The target was a toxin from Enterobacterales, and the binder was a 113-residue nanobody (VHH).

Target sequence: MYKLSGKAVEDFRGIYDYTLGKFGEEQADRYTDSLGIFLDTLSQMPEIGQDYDAIPEVKKIAFRFHTVYYVIRVDDILIARILHQLMEPRRHW

Starting nanobody: QVQLQESGGGLVQPGGSLRLSCAASGTFSSRYWNGWYRQAPGKERELVASIRSKNKAIYAESVEGRFTISRDNVKNTLYLQMNSLKPEDTAMYYCRDFKSKSWGQGTQVTVSS

The two are predicted to dock like this:
């Protein structure tokens, strides 16, 4: 299972709103539903992400136009951020 | 422009419950999220729960399983049911309508023994 940090909840909602404004509700639903499925799948094999060099213990993995940053915990993963691939990660943490 | 008014805050003991309400002067959009933010002293305002018209809701880990967001489109009111309250939940709580980008004035929740 996965959990969302407070910042990741805002990231997720922001992805929906951006996609809604640019591409409409159907695309916003599809993209964010797919993202949710991906996060659930990631929680089952969390070791597949790459180490994020800037922050110890954080892993990163790409999902389409976004990078998911997460931490592996004993019984789950914590999604720390979900940032657009063109954003500078250090300024948005 | 949509005006938002929060209510339902107060002082409560740990383990207690409160229900926050946010009355809107206009209609909430079924296509946009609405959310509850909170801000504790010395901390940044954070989104704790957000909801959209298809019964989709997302929660920050810190409140998941304890808080429930809901929206009544007939009454144009957003709710936050807060159960099993902890001292860490002490904050000013704000409602936001993401279409109009409006904020309410806030309602104080204080959890202390």
């Amino acid at each position: 299972m996965y959990k969302l940090s407070g910042k990741a909840v805002e990231d997720f909602r922001g992805i929906y709103d951006y996609t809604l404004g640019k591409f409409g509700e159907e695309q916003a639903d599809r993209y964010t539903d797919s993202l949710g499925i991906f996060l659930d799948t990631l929680s089952q094999m969390p070791e597949i992400g790459q180490d994020y060099d800037a922050i110890p213990e954080v892993k990163k993995i790409a999902f389409r136009f976004h990078t998911v940053y997460y931490v592996i915990r004993v019984d789950d993963i914590l999604i720390a951020r979900i940032l657009h691939q063109l954003m500078e990660p250090r300024r948005h943490w | 422009q949509v005006q938002l008014q929060e209510s339902g805050g107060g002082l409560v003991q740990p383990g207690g419950s409160l229900r926050l309400s946010c009355a809107a002067s206009g209609t909430f959009s079924s296509r946009y999220w609405n959310g509850w933010y909170r801000q504790a002293p010395g901390k940044e305002r954070e989104l704790v729960a957000s909801i959209r018209s298809k019964n989709k809701a997302i929660y920050a880990e810190s409140v998941e399983g304890r808080f429930t967001i809901s929206r009544d489109n007939v009454k144009n009111t957003l709710y936050l049911q807060m159960n099993s309250l902890k001292p860490e939940d002490t904050a000013m709580y704000y409602c936001r309508d993401f279409k109009s980008k409006s904020w309410g004035q806030g309602t104080q929740v204080t959890v202390s023994s």

Numbering ran sequentially along each chain, without an antibody scheme. The site was mostly helical, with the target's Val9, Phe12, Tyr16 and Leu20 lying among the charged Glu10, Arg13, Asp17, Glu25, Asp29 and Asp33. Strand residues Lys3, Leu4 and Leu78 and loop residue Arg73 adjoined it.

All structures and outcomes here were computed, not measured in an assay. Each round mutated the template, the best design up to that point, and was compared with it.

## Round 1: Tyr59Leu

Once Tyr59Leu was introduced, the predicted interaction weakened. The binder's Tyr59, in CDR2, had only grazed the target's Leu4 and Val9, and the leucine variant could not be placed reliably. Such light contact did not explain the loss. The starting design remained the template.

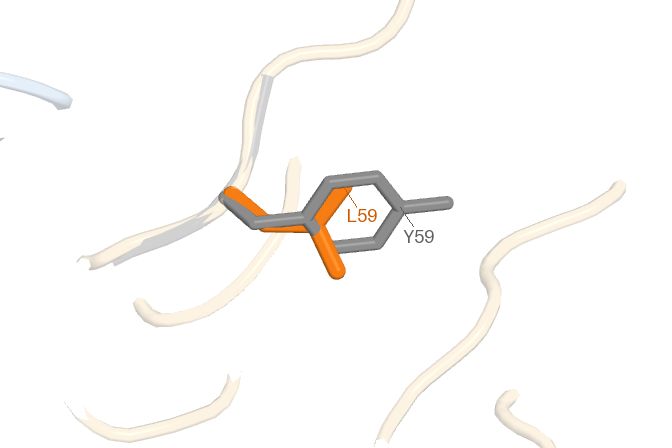
Tyr59Leu, with the old side chain gray and the new one orange; target residues, blue in close-ups, were too distant to draw. Here and below, any dashes link polar atoms that lie close in one sampled model; the description keeps to bonds found in a majority of the models.

## Round 2: Tyr59Phe

With Tyr59Phe in place, the binder was predicted to bind worse. Phenylalanine kept the ring and removed only the hydroxyl, yet the pose again became uncertain. Both replacements lacked that hydroxyl, so it may have helped support the nanobody's own structure. Tyr59 stayed.

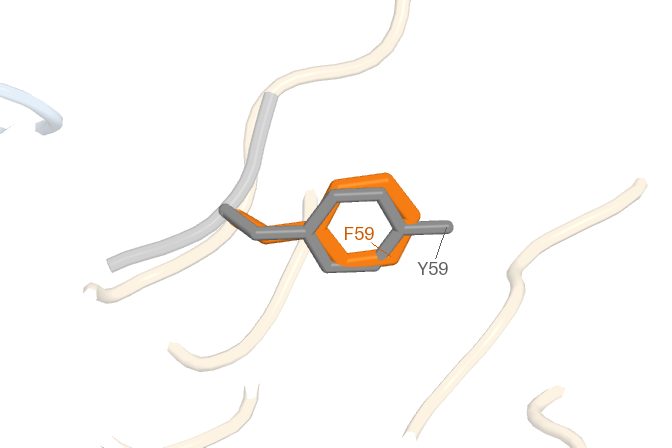
Tyr59Phe, with no target residue near enough to draw.

## Round 3: Ile58Val

The Ile58Val mutant showed diminished binding in the model. The binder's Ile58, in CDR2, had rested against the target's Val9 and Phe12. Valine, one carbon smaller, gave no dependable pose, perhaps because it filled this hydrophobic patch less well. Ile58 was retained.

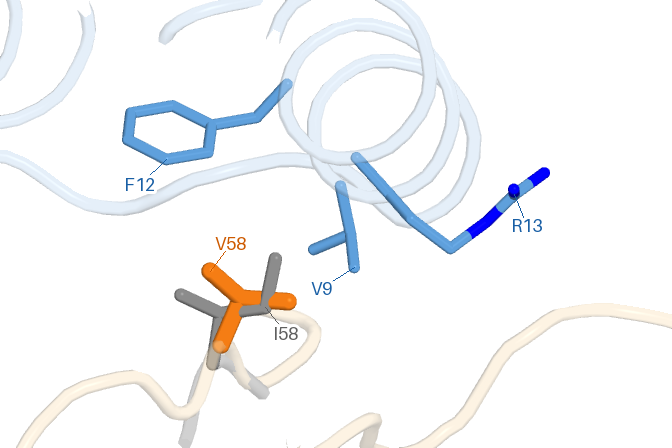
Ile58Val beside the target's Val9, Phe12 and Arg13.

## Round 4: Arg31Leu and Arg52Tyr

In a word, the prediction for Arg31Leu with Arg52Tyr was better. In CDR1, Arg31 had brushed the target's Tyr16, Leu20 and Glu25, while Leu31 made no lasting contact. In CDR2, Arg52 had lain against the target's Tyr16, hydrogen-bonded to it and formed a salt bridge with Asp29.

Tyr52 gave up those polar bonds and settled against both Phe12 and Tyr16, while the binder's Ile58 lost touch with Val9. Aromatic packing may have outweighed an exposed salt bridge, though this round could not separate the mutations. Both entered the template.

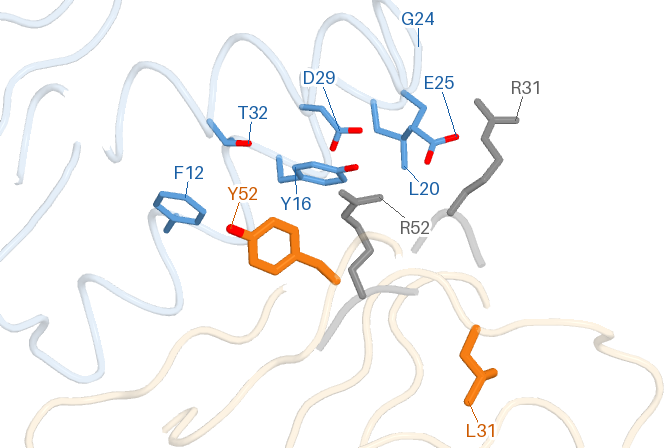
Arg52Tyr and Arg31Leu, with target residues including Phe12, Tyr16, Leu20, Glu25 and Asp29.

## Round 5: Phe98Glu

Once Phe98Glu was introduced, the modelled interaction weakened sharply. The binder's Phe98, in CDR3, had leaned on the target's Arg13. Glutamate might in principle have paired with that arginine, but no reliable complex emerged. The ring's broad surface probably mattered more, and the target's nearby Asp17 may have repelled an acid. Phe98 stayed.

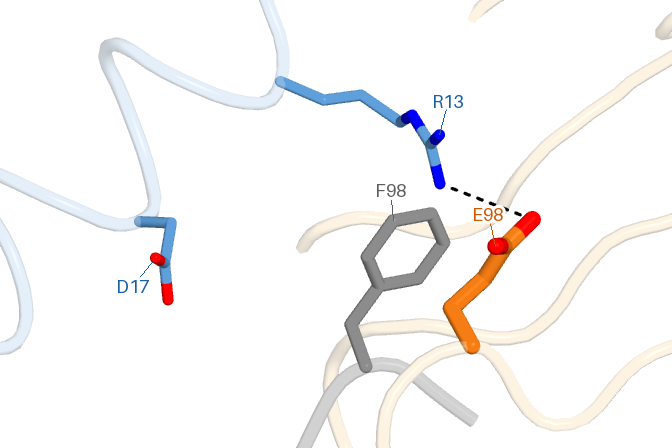
Phe98Glu near the target's Arg13 and Asp17.

## Round 6: Ile58Val

With Ile58Val placed in the newer template, the binder was expected to bind far worse. Ile58 now contacted the target's Leu4 and Phe12, and trimming it again left the pose unresolved. Valine appeared too small in either background, and the mutation was dropped.

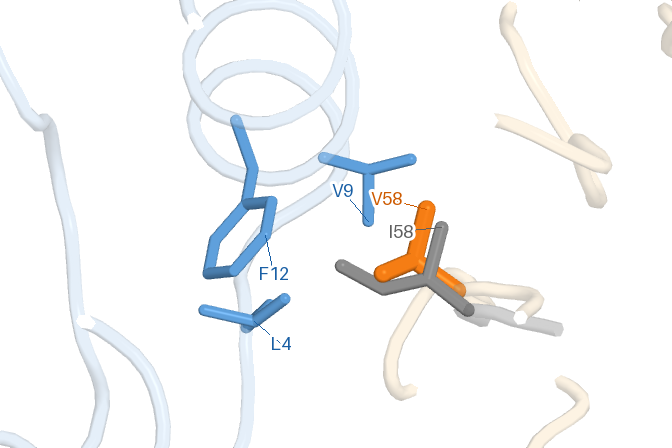
Ile58Val beside the target's Leu4, Val9 and Phe12.

## Round 7: Tyr52Phe and Ile58Thr

The Tyr52Phe, Ile58Thr mutant had greatly diminished predicted binding. Both original side chains had touched the target's Phe12, with Tyr52 also meeting Tyr16 and Ile58 meeting Leu4. The variant had no trustworthy pose. Threonine, valine-sized and more polar, could have accounted for the loss, so the cost of removing the Tyr52 hydroxyl remained unknown. Neither mutation was kept.

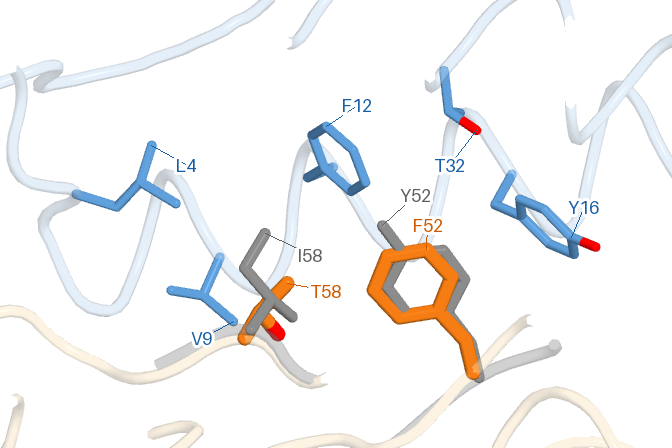
Tyr52Phe and Ile58Thr laid onto the earlier design's pose, with the target's Leu4, Val9, Phe12, Tyr16 and Thr32.

## Round 8: Ser50Lys

For Ser50Lys, the computed verdict was far worse. The binder's Ser50, in CDR2, had made no persistent target contact, and the lysine variant could not be positioned with confidence. No lost contact explained this, although a long, charged side chain may have crowded the interface near the target's Val9. Ser50 stayed.

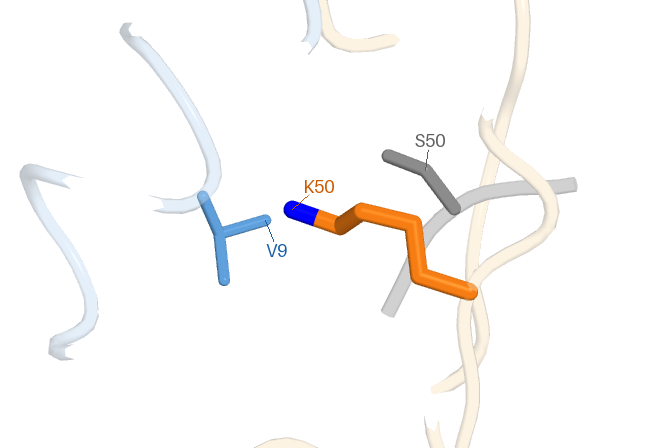
Ser50Lys near the target's Val9.

## Round 9: Asn55Gly

Once Asn55Gly was introduced, the predicted interaction strengthened. Neither residue at this CDR2 position held a contact with the target, so any benefit was presumably indirect. Glycine tolerates backbone angles that strain other residues and may have eased the loop's turn. Gly55 joined the template.

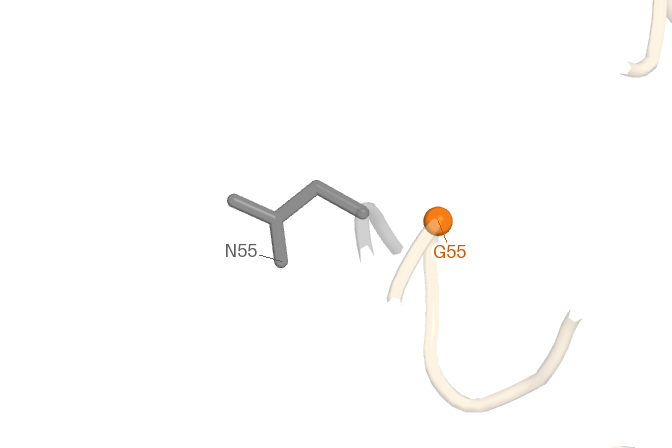
Asn55Gly, with no target residue within drawing range.

## Round 10: Trp33Tyr

With Trp33Tyr in place, the binder was predicted to bind far better. In CDR1, Trp33 had lain against the target's Arg13 and Tyr16. Tyr33 kept Tyr16, extended its contacts to Asp17 and Leu20, and hydrogen-bonded to Asp17.

Its neighbors adjusted too. The binder's Tyr52 picked up Arg13, and Ser53 traded its packing against Tyr16 for contact and a hydrogen bond with Glu25. The binder's Lys56 lost a salt bridge to Asp29, and Ile58 left Leu4. The smaller, hydroxyl-bearing ring seemed to suit this partly hydrophobic, partly acidic surface while letting CDR2 resettle. Tyr33 was carried forward.

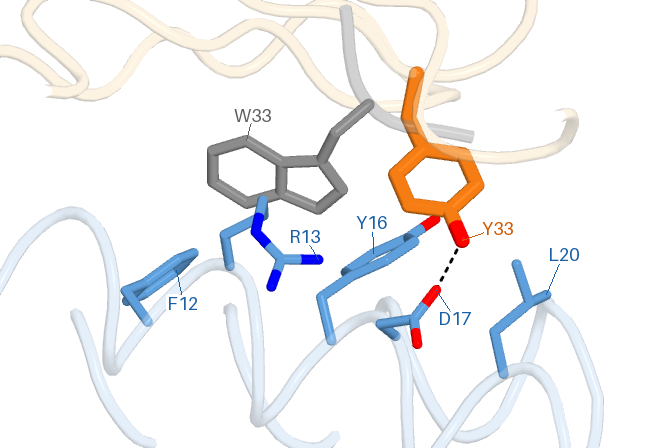
Trp33Tyr with the target's Phe12, Arg13, Tyr16, Asp17 and Leu20.

## Round 11: Tyr52Arg

The Tyr52Arg mutant showed strongly diminished binding in the model. Arginine restored the salt bridge to the target's Asp29 and still met Tyr16, but gave up Phe12 and Arg13. The binder's Tyr33 gained Arg13 while losing its hydrogen bond to Asp17, and Ser53 loosened from Tyr16 and Glu25. This lone reversal suggested that Tyr52 had contributed to the gain in round 4. The template kept it.

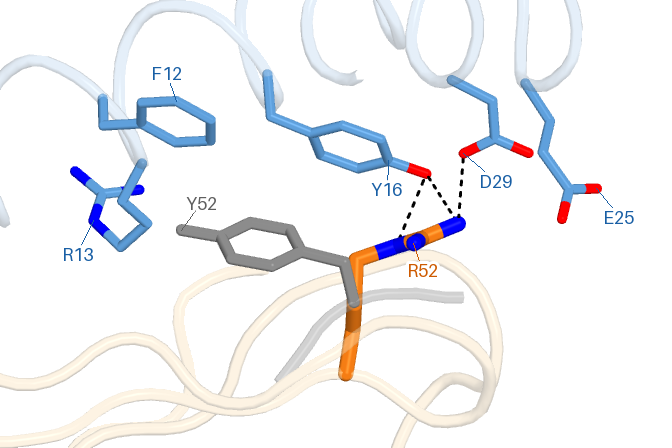
Tyr52Arg with the target's Phe12, Arg13, Tyr16, Glu25 and Asp29.

## Round 12: Tyr32Asn and Arg96Trp

Summed up in a word, Tyr32Asn with Arg96Trp was worse in the prediction. In CDR1, Tyr32 had covered the target's Leu20 and Glu25 and hydrogen-bonded to Glu25, which the shorter asparagine only skimmed. In CDR3, Trp96 removed a positive charge close to the target's Arg13 but found no stable contact. The binder's Tyr33 also lost its bond to Asp17. Any relief from repulsion was apparently outweighed, though neither mutation was tested alone. Both were discarded.

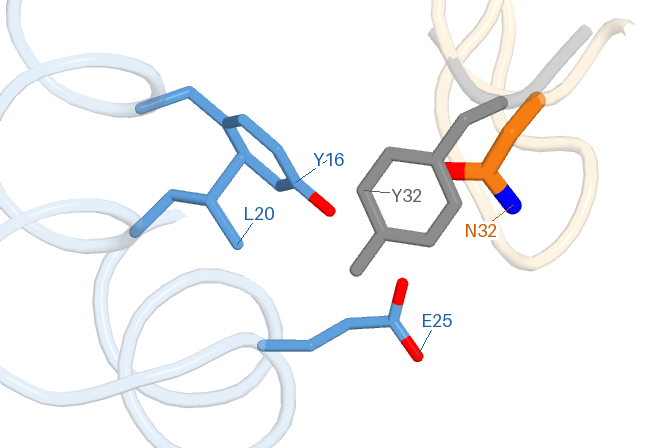
Tyr32Asn near the target's Tyr16, Leu20 and Glu25.

## Round 13: Tyr52His

Once Tyr52His was introduced, the computed interaction weakened greatly. Tyrosine had spanned the target's Phe12, Arg13 and Tyr16, whereas histidine yielded no credible pose. Aromatic character alone was apparently insufficient when the ring was smaller and more polar. Tyr52 remained.

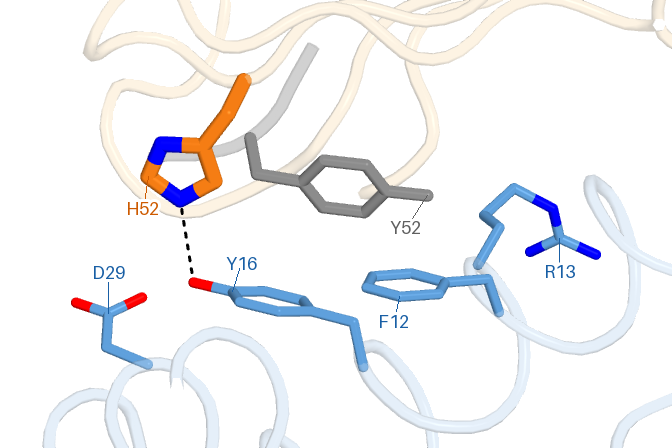
Tyr52His with the target's Phe12, Arg13, Tyr16 and Asp29.

## Round 14: Tyr33Asp and Lys56Ala

With Tyr33Asp and Lys56Ala in place, the binder was expected to bind far worse, and its placement became uncertain. Aspartate replaced the ring that had met the target's Tyr16, Asp17 and Leu20, bringing negative charge toward Asp17. In CDR2, alanine could supply neither Lys56's salt bridge to the target's Asp33 nor its hydrogen bond to the Thr32 backbone. Either change could have been responsible, and neither was kept.

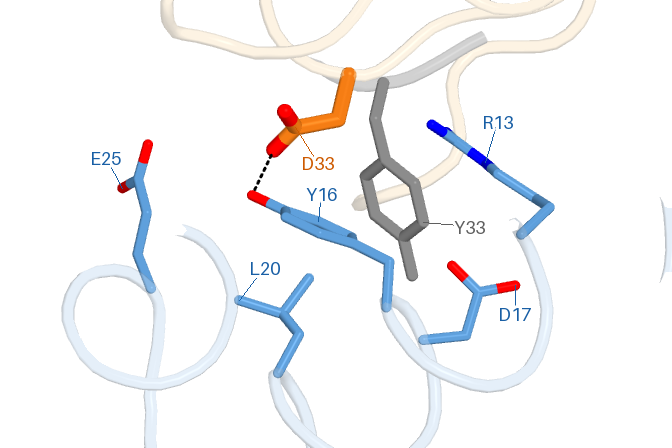
Tyr33Asp with the target's Arg13, Tyr16, Asp17, Leu20 and Glu25.

## Round 15: Ile58Arg

The Ile58Arg mutant roughly preserved predicted binding. Isoleucine had contacted the target's Val9 and Phe12; arginine kept Phe12 and hydrogen-bonded to Tyr2. The binder's Tyr33 gained packing and hydrogen bonds with Arg13, while Tyr52 lost Phe12 and Lys56 lost its salt bridge to Asp33. These exchanges seemed to cancel, with arginine's long aliphatic stem perhaps supplying the reach that valine lacked. The template kept Ile58.

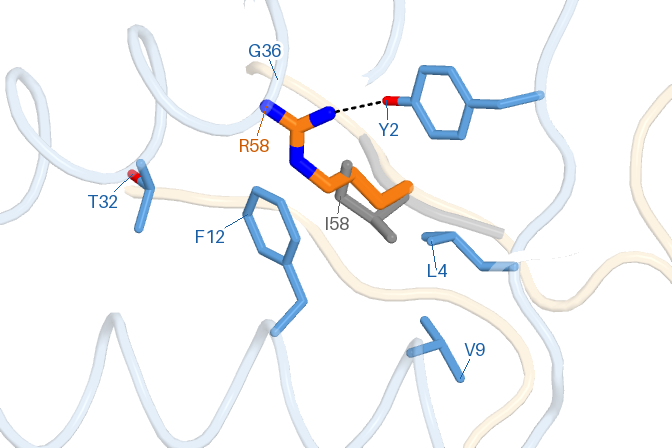
Ile58Arg with target residues including Tyr2, Leu4, Val9 and Phe12.

## Round 16: Tyr33Phe and Tyr52Arg

For Tyr33Phe with Tyr52Arg, the model's verdict was far worse. Phe33 lay against the target's Arg13 and Tyr16 and bonded to Asp17 through its own backbone, but left Leu20. Arg52 again exchanged Phe12 and Arg13 for the Asp29 salt bridge. The binder's Leu31 gained Leu20 and Tyr32 gained Asp17, while Tyr32 and Ser53 pulled back from Glu25. Tyr52Arg alone had already caused a large drop, so the effect of Phe33 was unclear. The template was unchanged.

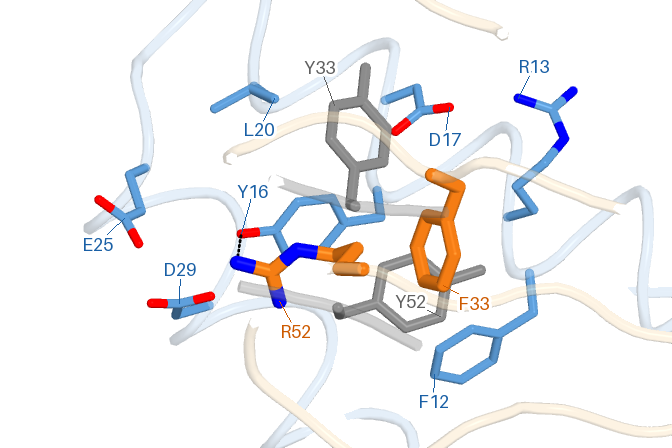
Tyr33Phe and Tyr52Arg, with target residues including Phe12, Arg13, Tyr16, Asp17 and Asp29.

## Round 17: Tyr52Ile and Ser53Gly

Once Tyr52Ile and Ser53Gly were introduced, the predicted interaction weakened sharply. Ile52 still reached the target's Phe12, Arg13 and Tyr16. Gly53, however, lacked the serine's hydrogen bonds to Tyr16, Glu25 and Asp29. The binder's Tyr32 also lost Glu25, and Tyr33 lost Tyr16. The missing polar network was a plausible cause, but a poorer fit by isoleucine could not be excluded. Both mutations were dropped.

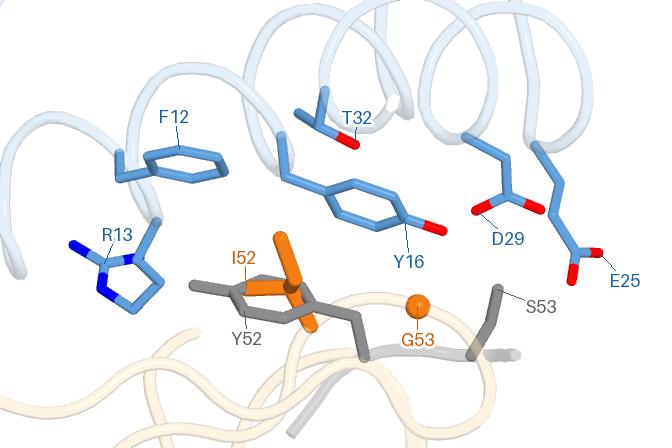
Tyr52Ile and Ser53Gly, with target residues including Phe12, Arg13, Tyr16, Glu25 and Asp29.

## Round 18: Tyr33Met

With Tyr33Met in place, the binder was predicted to bind worse. Methionine maintained none of the tyrosine's contacts with the target's Tyr16, Asp17 and Leu20. The binder's Asn34, Ser53 and Phe98 gained packing against Arg13, Tyr16 and Asp17, respectively, but Tyr32 lost Glu25 and framework Tyr37 lost its hydrogen bond to Glu10. A flexible chain without a hydroxyl seemed a poor substitute for the ring. Tyr33 stayed.

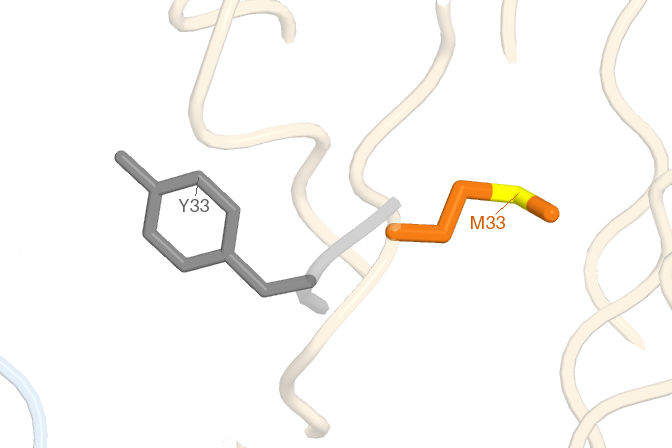
Tyr33Met, with the old binder laid onto the new pose and no target residue near enough to draw.

## The final design

The best design was the round 10 template, carrying Arg31Leu, Trp33Tyr, Arg52Tyr and Asn55Gly. It was predicted to bind far better than the start, with a confidently modelled interface.

Final sequence: QVQLQESGGGLVQPGGSLRLSCAASGTFSSLYYNGWYRQAPGKERELVASIYSKGKAIYAESVEGRFTISRDNVKNTLYLQMNSLKPEDTAMYYCRDFKSKSWGQGTQVTVSS

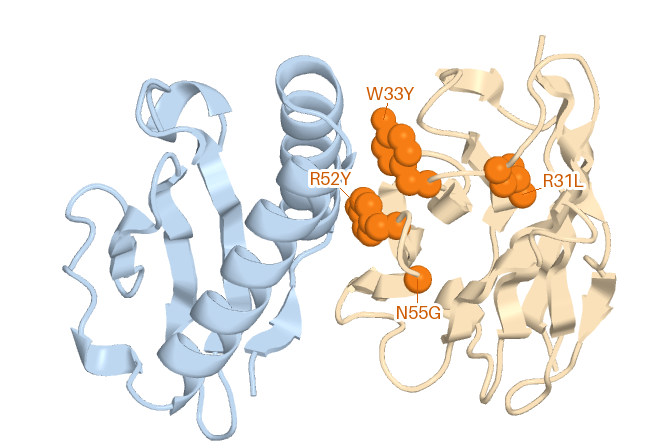
The final complex, with the target pale blue, the binder pale orange and side chains differing from the start as orange spheres.

## What the target wanted

The predictions favored tyrosines at binder positions 33 and 52, on the helical face around the target's Tyr16. Tyr33 reached Leu20 and hydrogen-bonded to Asp17, while Tyr52 covered Phe12 and Arg13. They also favored enough length at 58 to lie against Phe12 (isoleucine or arginine), phenylalanine at 98 against Arg13, and, away from steady contact, glycine at 55 and tyrosine at 59.

The binder's Tyr32, Ser53 and Lys56 supplied polar partners for the target's Glu25, Asp29 and Asp33, though they were only mutated in combinations. The framework contacts were never tested directly: Tyr37 met the target's Glu10, Leu47 met Val9, Glu10 and Arg13, Glu61 met Lys3, Leu4, Arg73 and Leu78, and Glu64 met Lys3.

The predictions disfavored arginine or histidine at 52, tryptophan or methionine at 33, valine at 58, leucine or phenylalanine at 59, lysine at 50 and glutamate at 98. Despite the site's many charges, they favored well-fitted rings at its center, with the salt bridges around the edge.